The target is the protein with UniProt accession B1L550.

Target sequence: MRLPEELLERARDIHSEAPSHRIKLDRVGSFGLKVPVEFKGFLLLAEADVWVSLPEGRRGVDLSRQVEAIYELSNPPKDPFSLCREAAISLLEKLNYADSSGVSIRFDAPLQDGESLKYYGVEISSIASDEIINKIRVEILGMTACPCTAELIRAYKSSEIAATHTQRSLGILEVSTKAEHPDPDKLASIIERAMSSPLRTYTKRPDEGGLVIRSLSNARLAEDVVREMIHLFLEEFGHLPEDTHILAAVRSMESVHMHDIYAERSFSLDEIRKEISSH

Starting minibinder: SPELIELIRRAAHLLKIAFYLLRYLGDPEALERAKKWLEEAEEIIERLAEEGDPELLELVDKLAKLLELLARALEELKKLGNPDAIEEAKRLLKEAYELNSELGEELRQLE

Backbone model:
């Protein structure tokens, strides 16, 4: 049913009123929007969140304009980083009472894996206030091998043959910066290189054996995986602004336990450099 | 006056949008959108200047300075890849960023 448009003349504009309680809100938005994106030649289905700030003197946000802002820019599909940045600016153009805006876009990114593909999680955002802050989070699975069990087995058998438990571990890098978003493939590569071995979509038995031997030869504590991620990140992205903030983390699904192990470090570039140089 | 403060907020908002379009996008379509917003802000700033409210003169002057910086940056960016123009645009936008930050803080204090 379509209601008569003449009712617009008689109805109050609830959104433009002052609220009973004059409290500003930091994020008022439309979350879980499905948008198409084009990433490295792939057409992907992404999920987006859009929001704006709301001053204490305005009761509501024109939510249909938020949806319009990102959907207008998503057709035809384009690069998700451009979409994210452009939508954040468009939100401020369409919603003139907002002091800030934000856009998040989530998708599974394809990564070449021999003759097949594997996928890793990407979430990007752009937050426009006094300046634009770009954030990216990358999550990818790898294989870790326990060095403690490996050493115990070597000592027990007095053998050159190492044995230990291996498991999937989820590596996480999150970067917040005034610069452009770091390349998600480079962040994924950093995580995989920090692990004992990458995971494969498919292997034949000789290749599978090699993968396991590689992981045993590169056994690492979850803590040392995090430290290696930080080291590799600084090599690749140490040029970013000094106030760039990073979170590096690993969640290891330990094959011999009923629970996961977690390690994490967050830091700014200027903070970590001072810490390293003091040693 | 509440009406004049609202005009100041509107002008500051338009200038902030133009700053984003010039600093972060910079393609021909973004330059045209920035031009549109700068022209609208100019009209508001002229109205504010004609009102001559002594309590708001400093804010109006900062709006006018920001408008000038952004208008100059727009003209340099339209020079299609001229290296001296690009460098000058970067300098103007850095100065605009600092002034925009000052304006933002002052407007928050009016609340």
């Amino acid at each position: 049913m379509r209601l008569p448009e003449e009712l617009l003349e008689r109805a109050r504009d609830i959104h433009s009123e002052a609220p009973s309680h004059r409290i500003k809100l930091d994020r008022v938005g439309s979350f879980g929007l499905k948008v198409p994106v084009e990433f490295k030649g792939f057409l992907l289905l992404a999920e987006a969140d859009v929001w704006v700030s709301l001053p204490e003197g305005r009761r509501g946000v024109d939510l249909s304009r938020q949806v319009e802002a990102i959907y207008e820019l998503s057709n035809p599909p384009k690069d998700p980083f451009s979409l994210c940045r452009e939508a954040a600016i468009s939100l401020l153009e369409k919603l003139n009472y907002a002091d800030s805006s934000g856009v998040s876009i989530r998708f599974d990114a394809p990564l070449q894996d021999g003759e097949s593909l594997k996928y890793y999680g990407v979430e990007i955002s752009s937050i426009a206030s006094d300046e634009i802050i770009n954030k990216i989070r990358v999550e990818i699975l790898g294989m870790t091998a326990c060095p403690c069990t490996a050493e115990l087995i070597r000592a027990y058998k007095s053998s050159e043959i190492a044995a230990t438990h291996t498991q999937r571990s989820l590596g996480i890098l999150e970067v917040s910066t005034k610069a452009e978003h770091p390349d998600p493939d480079k962040l994924a590569s950093i995580i995989e290189r920090a692990m004992s071995s990458p995971l494969r979509t498919y292997t034949k038995r000789p290749d599978e054996g090699g993968l396991v031997i590689r992981s045993l030869s590169n056994a690492r504590l979850a803590e040392d995986v995090v430290r290696e991620m930080i080291h590799l990140f600084l090599e690749e992205f140490g040029h970013l602004p000094e106030d760039t903030h990073i979170l590096a983390a690993v969640r290891s699904m330990e094959s011999v336990h009923m629970h996961d192990i977690y390690a994490e470090r967050s830091f700014s570039l200027d903070e970590i450099r001072k810490e390293i140089s003091s040693h | 006056s509440p009406e004049l403060i609202e005009l100041i907020r509107r002008a500051a908002h338009l200038l902030k949008i133009a700053f984003y379009l010039l600093r972060y996008l910079g393609d021909p379509e973004a330059l045209e959108r920035a031009k549109k917003w700068l022209e609208e802000a100019e009209e508001i700033i002229e109205r504010l200047a004609e009102e001559g409210d002594p309590e708001l003169l400093e804010l109006v002057d900062k709006l006018a300075k920001l408008l000038e910086l952004l208008a100059r940056a727009l003209e340099e960016l339209k020079k299609l890849g001229n290296p001296d123009a690009i460098e000058e645009a970067k300098r103007l936008l850095k100065e605009a960023y600092e002034l925009n930050s000052e304006l933002g803080e002052e407007l928050r204090q009016l609340e």

Nothing here is measured; all structures and effects on binding are computed predictions.

## Step 1: H13D, L25M, E111N

Binder H13 touches target L92 and N96, binder L25 rests against target R85, E86 and I89, and binder E111 has no steady partner. Is the binder improved by H13D, L25M and E111N?

Prediction: It appears not; binding worsens. The variant cannot be placed reliably on the target, and no single substitution can be blamed.

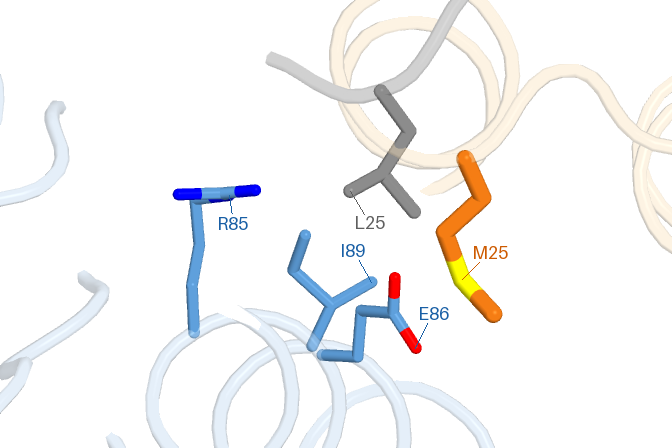
L25M beside target R85, E86 and I89, with the old side chain gray, the new one orange and target residues blue. Each close-up shows one of several predicted models, with close polar atoms joined by dashes; the description keeps to bonds found in a majority of the models.

## Step 2: I17E, R108N

Binder I17 lies against target L92 and E93, while binder R108 forms a salt bridge with target D130. Where does the I17E, R108N variant land relative to the start?

Prediction: Far below it, with no dependable bound structure. An acid near target E93 or the removal of the salt bridge could be responsible.

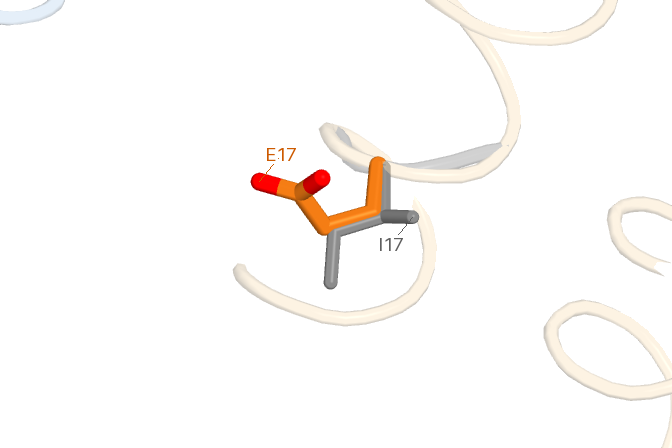
I17E, with the old binder overlaid on the new pose and no target residue near enough to draw.

## Step 3: W37H, Y97N

Binder W37 hydrogen-bonds to target E93, and binder Y97 both bonds to and leans on target E131. Do W37H and Y97N compromise recognition?

Prediction: No, recognition is essentially unaffected. Both replacements keep those hydrogen bonds, suggesting that the large rings are dispensable. The start remains the current lead.

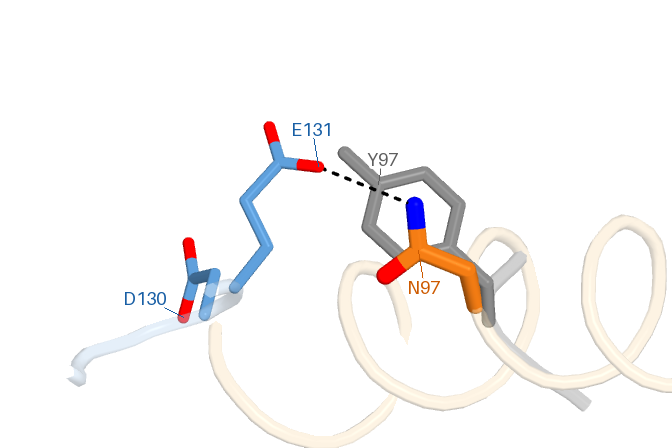
Y97N with target D130 and E131.

## Step 4: H13R, S101R, G104R

On binder helix 1, H13 hydrogen-bonds to the backbone of target L92; on helix 4, S101 and G104 lack steady contacts. H13R, S101R and G104R: keep or toss?

Prediction: Keep; binding improves greatly, making this the current lead. R13 bonds to the target backbone at L92, L95, N96 and A98, R104 forms a salt bridge with target D130, and R101 finds no steady partner. Arginine suits both backbone carbonyls and acids, though this step cannot apportion the credit.

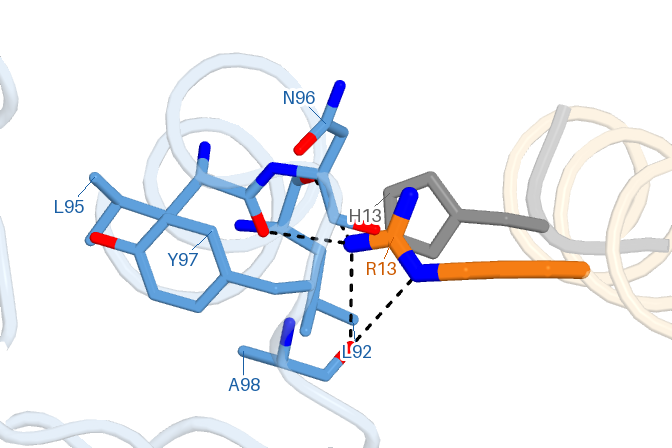
H13R with target L92, L95, N96, Y97 and A98.

## Step 5: N100R

Binder N100, on helix 4, only grazes target D130. Is N100R a gain, a loss or a wash?

Prediction: A wash, and it is not carried forward. R100 bonds to the backbone of D130, but binder Y20 loses contact with target A128 and E131, perhaps cancelling any benefit.

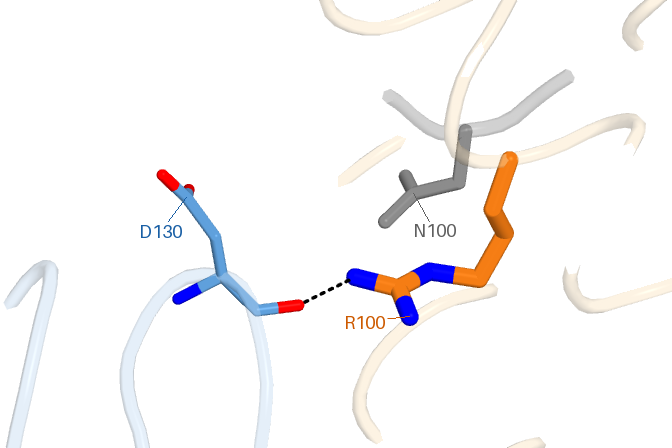
N100R with target D130.

## Step 6: K16Q

Binder K16, on helix 1, hydrogen-bonds to the target backbone at D99 and S129. Does K16Q improve the current lead?

Prediction: It appears not; binding weakens. Glutamine bonds to the backbone of target S129 and D130, leaving D99. These acidic loops probably prefer a positive charge.

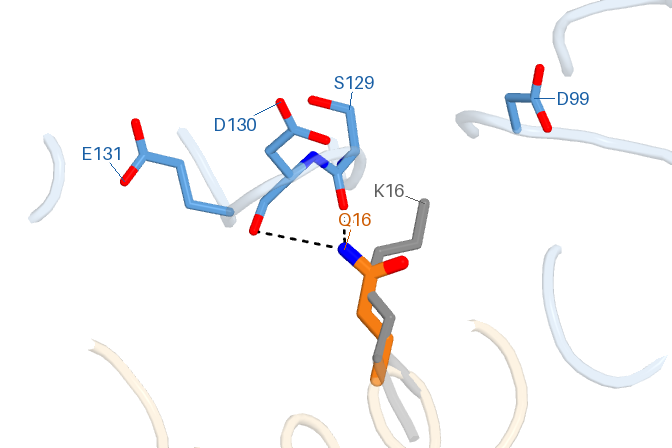
K16Q with target D99, S129, D130 and E131.

## Step 7: R33A, R101S, R104G

Binder R33, on helix 2, pairs with target E93, binder R104 pairs with target D130, and binder R101 has no steady contact. Where do R33A, R101S and R104G leave the design relative to the current lead?

Prediction: Far below it, and its placement on the target is uncertain. Removing the salt bridges is a plausible cause, though their separate costs are unknown.

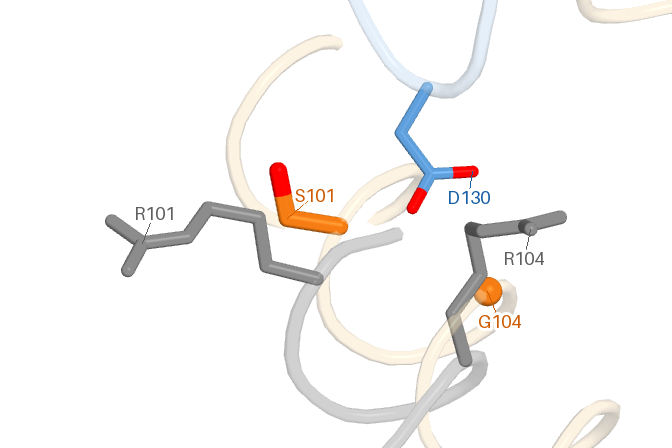
R104G and R101S with target D130.

## Step 8: R104D

Binder R104 lies against target D130, pairing with its charge. Does R104D alone compromise recognition?

Prediction: Yes, recognition suffers. D104 puts a negative charge beside D130, and binder K16 trades its backbone bonds for a salt bridge to that same target acid. Repulsion likely contributes, which argues that R104 matters in its own right.

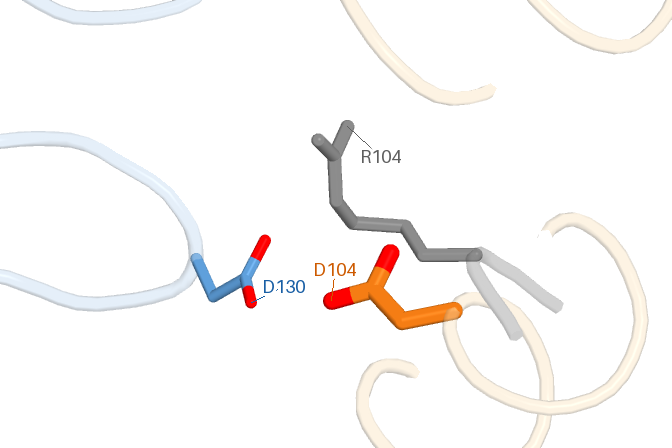
R104D with target D130.

## Step 9: K16R

In the current lead, K16 still reaches the backbone of target D99 and S129. K16R: keep or toss, binding-wise?

Prediction: Keep; binding improves, and this becomes the current lead. R16 retains both backbone partners and adds a salt bridge to target D99, as does binder R104. Arginine's broad charged tip seems able to serve backbone and acid together.

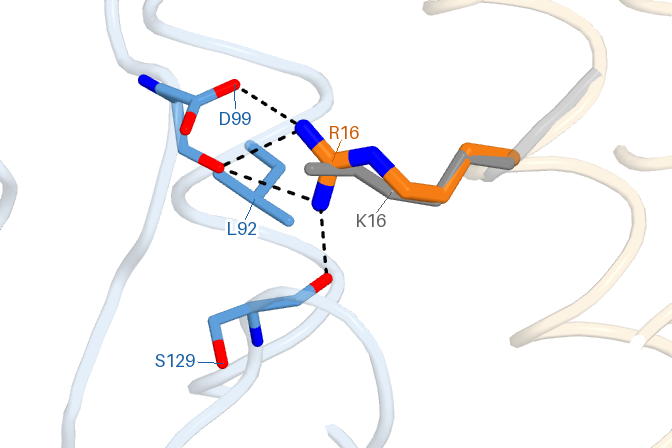
K16R with target L92, D99 and S129.

## Step 10: Y20E

Binder Y20, on helix 1, nestles among target I89, L92, A128, E131 and I132 and bonds to the backbone of S129. A quick check on Y20E: gain, loss or wash?

Prediction: A large loss. Glutamate keeps only the contacts with I89 and I132, and binder D27 ends up near the like charge of target E86. Burying an acid in this largely hydrophobic patch is probably costly.

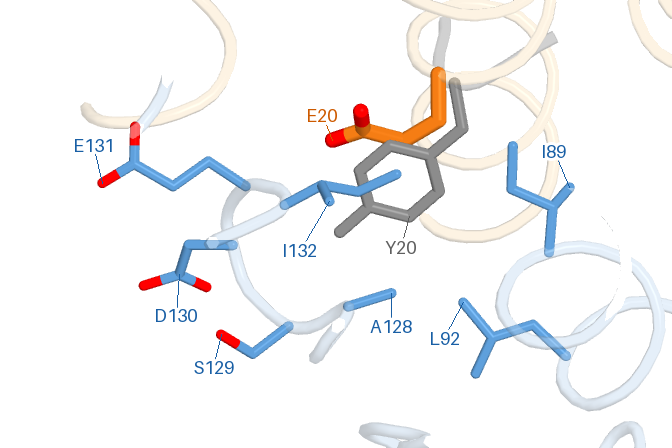
Y20E with target I89, L92 and A128 through I132.

## Step 11: R16H

Binder R16 holds the backbone of target D99 and S129 and pairs with the charge of D99. Is the binder improved by R16H?

Prediction: It appears not; binding worsens. Histidine, shorter and mostly neutral, bonds to the backbone of target S129 and D130 and lets go of D99. Glutamine behaves similarly, so a long, positive side chain seems to matter here.

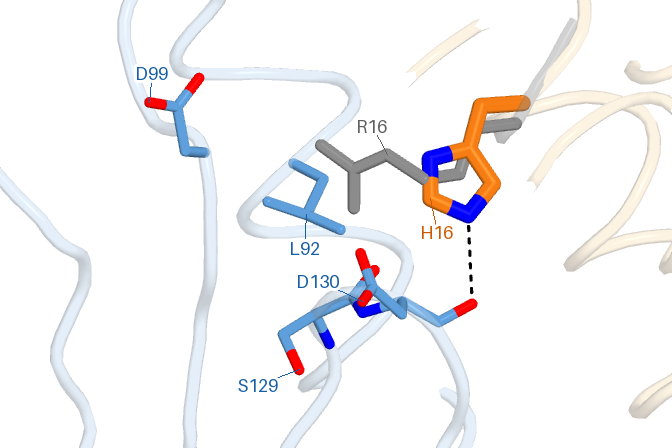
R16H with target L92, D99, S129 and D130.

## Step 12: Y20L

Binder Y20 covers the target patch around I89, L92 and I132. Where does Y20L land relative to the current lead?

Prediction: Far above it, and it takes over as the current lead. L20 touches just I89 and E131 on the target, while binder Y24 gains contact with target E131, and binder Y97 and N100 engage target D130. A smaller nonpolar residue may let its neighbours settle closer; leucine's own contacts do not explain the gain.

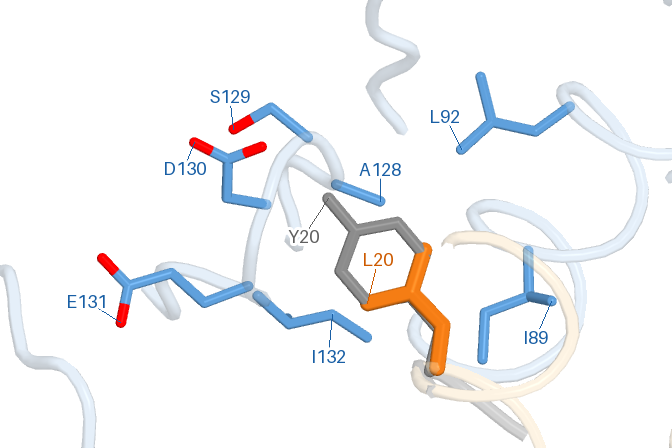
Y20L with target I89, L92 and A128 through I132.

## Step 13: R101N

In the current lead, R101 now rests on target D130 and forms a salt bridge with it. Does R101N compromise recognition?

Prediction: No, recognition is about the same, and R101 stays. N101 merely brushes D130. The bridge may be redundant because binder R104 already pairs with that acid.

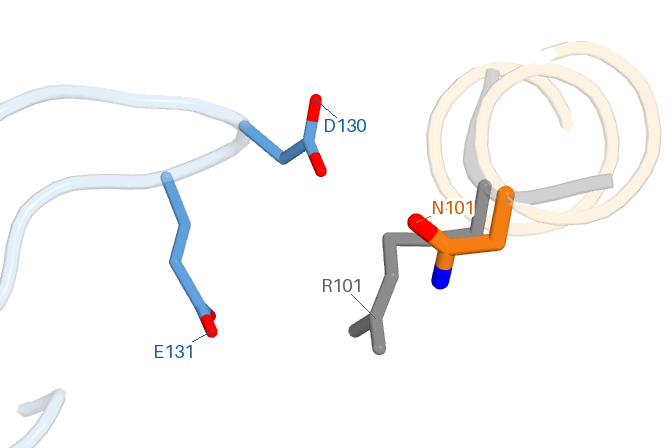
R101N with target D130 and E131.

## Step 14: R13L

Binder R13 hydrogen-bonds to the target backbone at L92, L95, N96 and A98. R13L: keep or toss?

Prediction: Toss; binding worsens. Leucine sits against target N96 and Y97, but its side chain cannot donate hydrogen bonds, which likely explains the decline.

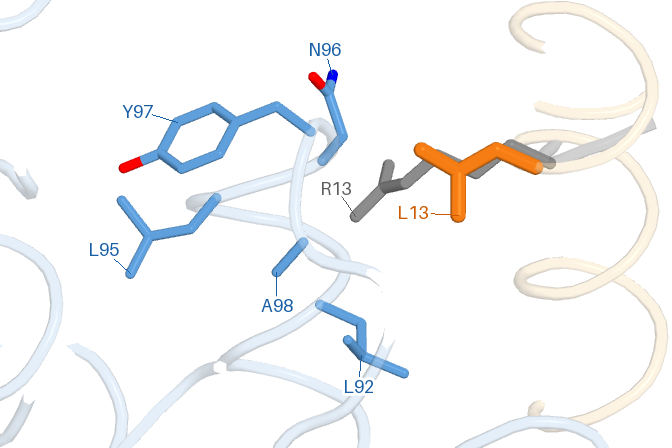
R13L with target L92, L95, N96, Y97 and A98.

## What does this target want from a binder?

The best design, from step 12, carries H13R, K16R, Y20L, S101R and G104R and is predicted to bind far better than the start.

Its sequence: SPELIELIRRAARLLRIAFLLLRYLGDPEALERAKKWLEEAEEIIERLAEEGDPELLELVDKLAKLLELLARALEELKKLGNPDAIEEAKRLLKEAYELNRELREELRQLE

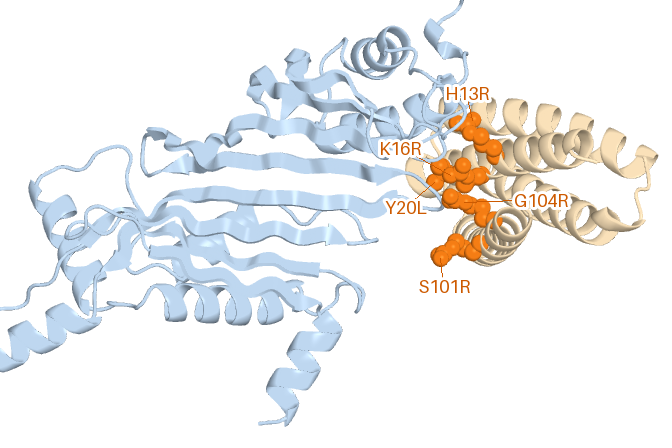
The final complex, with the target pale blue, the binder pale orange and side chains that differ from the start as orange spheres.

The predictions favor a nonpolar core on binder helix 1, where I17, L20, L21, Y24 and L25 cover the target surface around I89, L92 and I132. At position 20, leucine fares much better than tyrosine.

Around that core, they favor arginine: binder R13 for the target backbone between L92 and A98, R16 for target D99, and R104 for target D99 and D130. Binder R33 pairs with target E93, though it is never changed alone. Binder positions 37, 97, 100 and 101 tolerate the polar replacements tried.

The predictions argue against acids at binder positions 20 and 104, neutral residues at 16, and a side chain at 13 that cannot hydrogen-bond to the target backbone.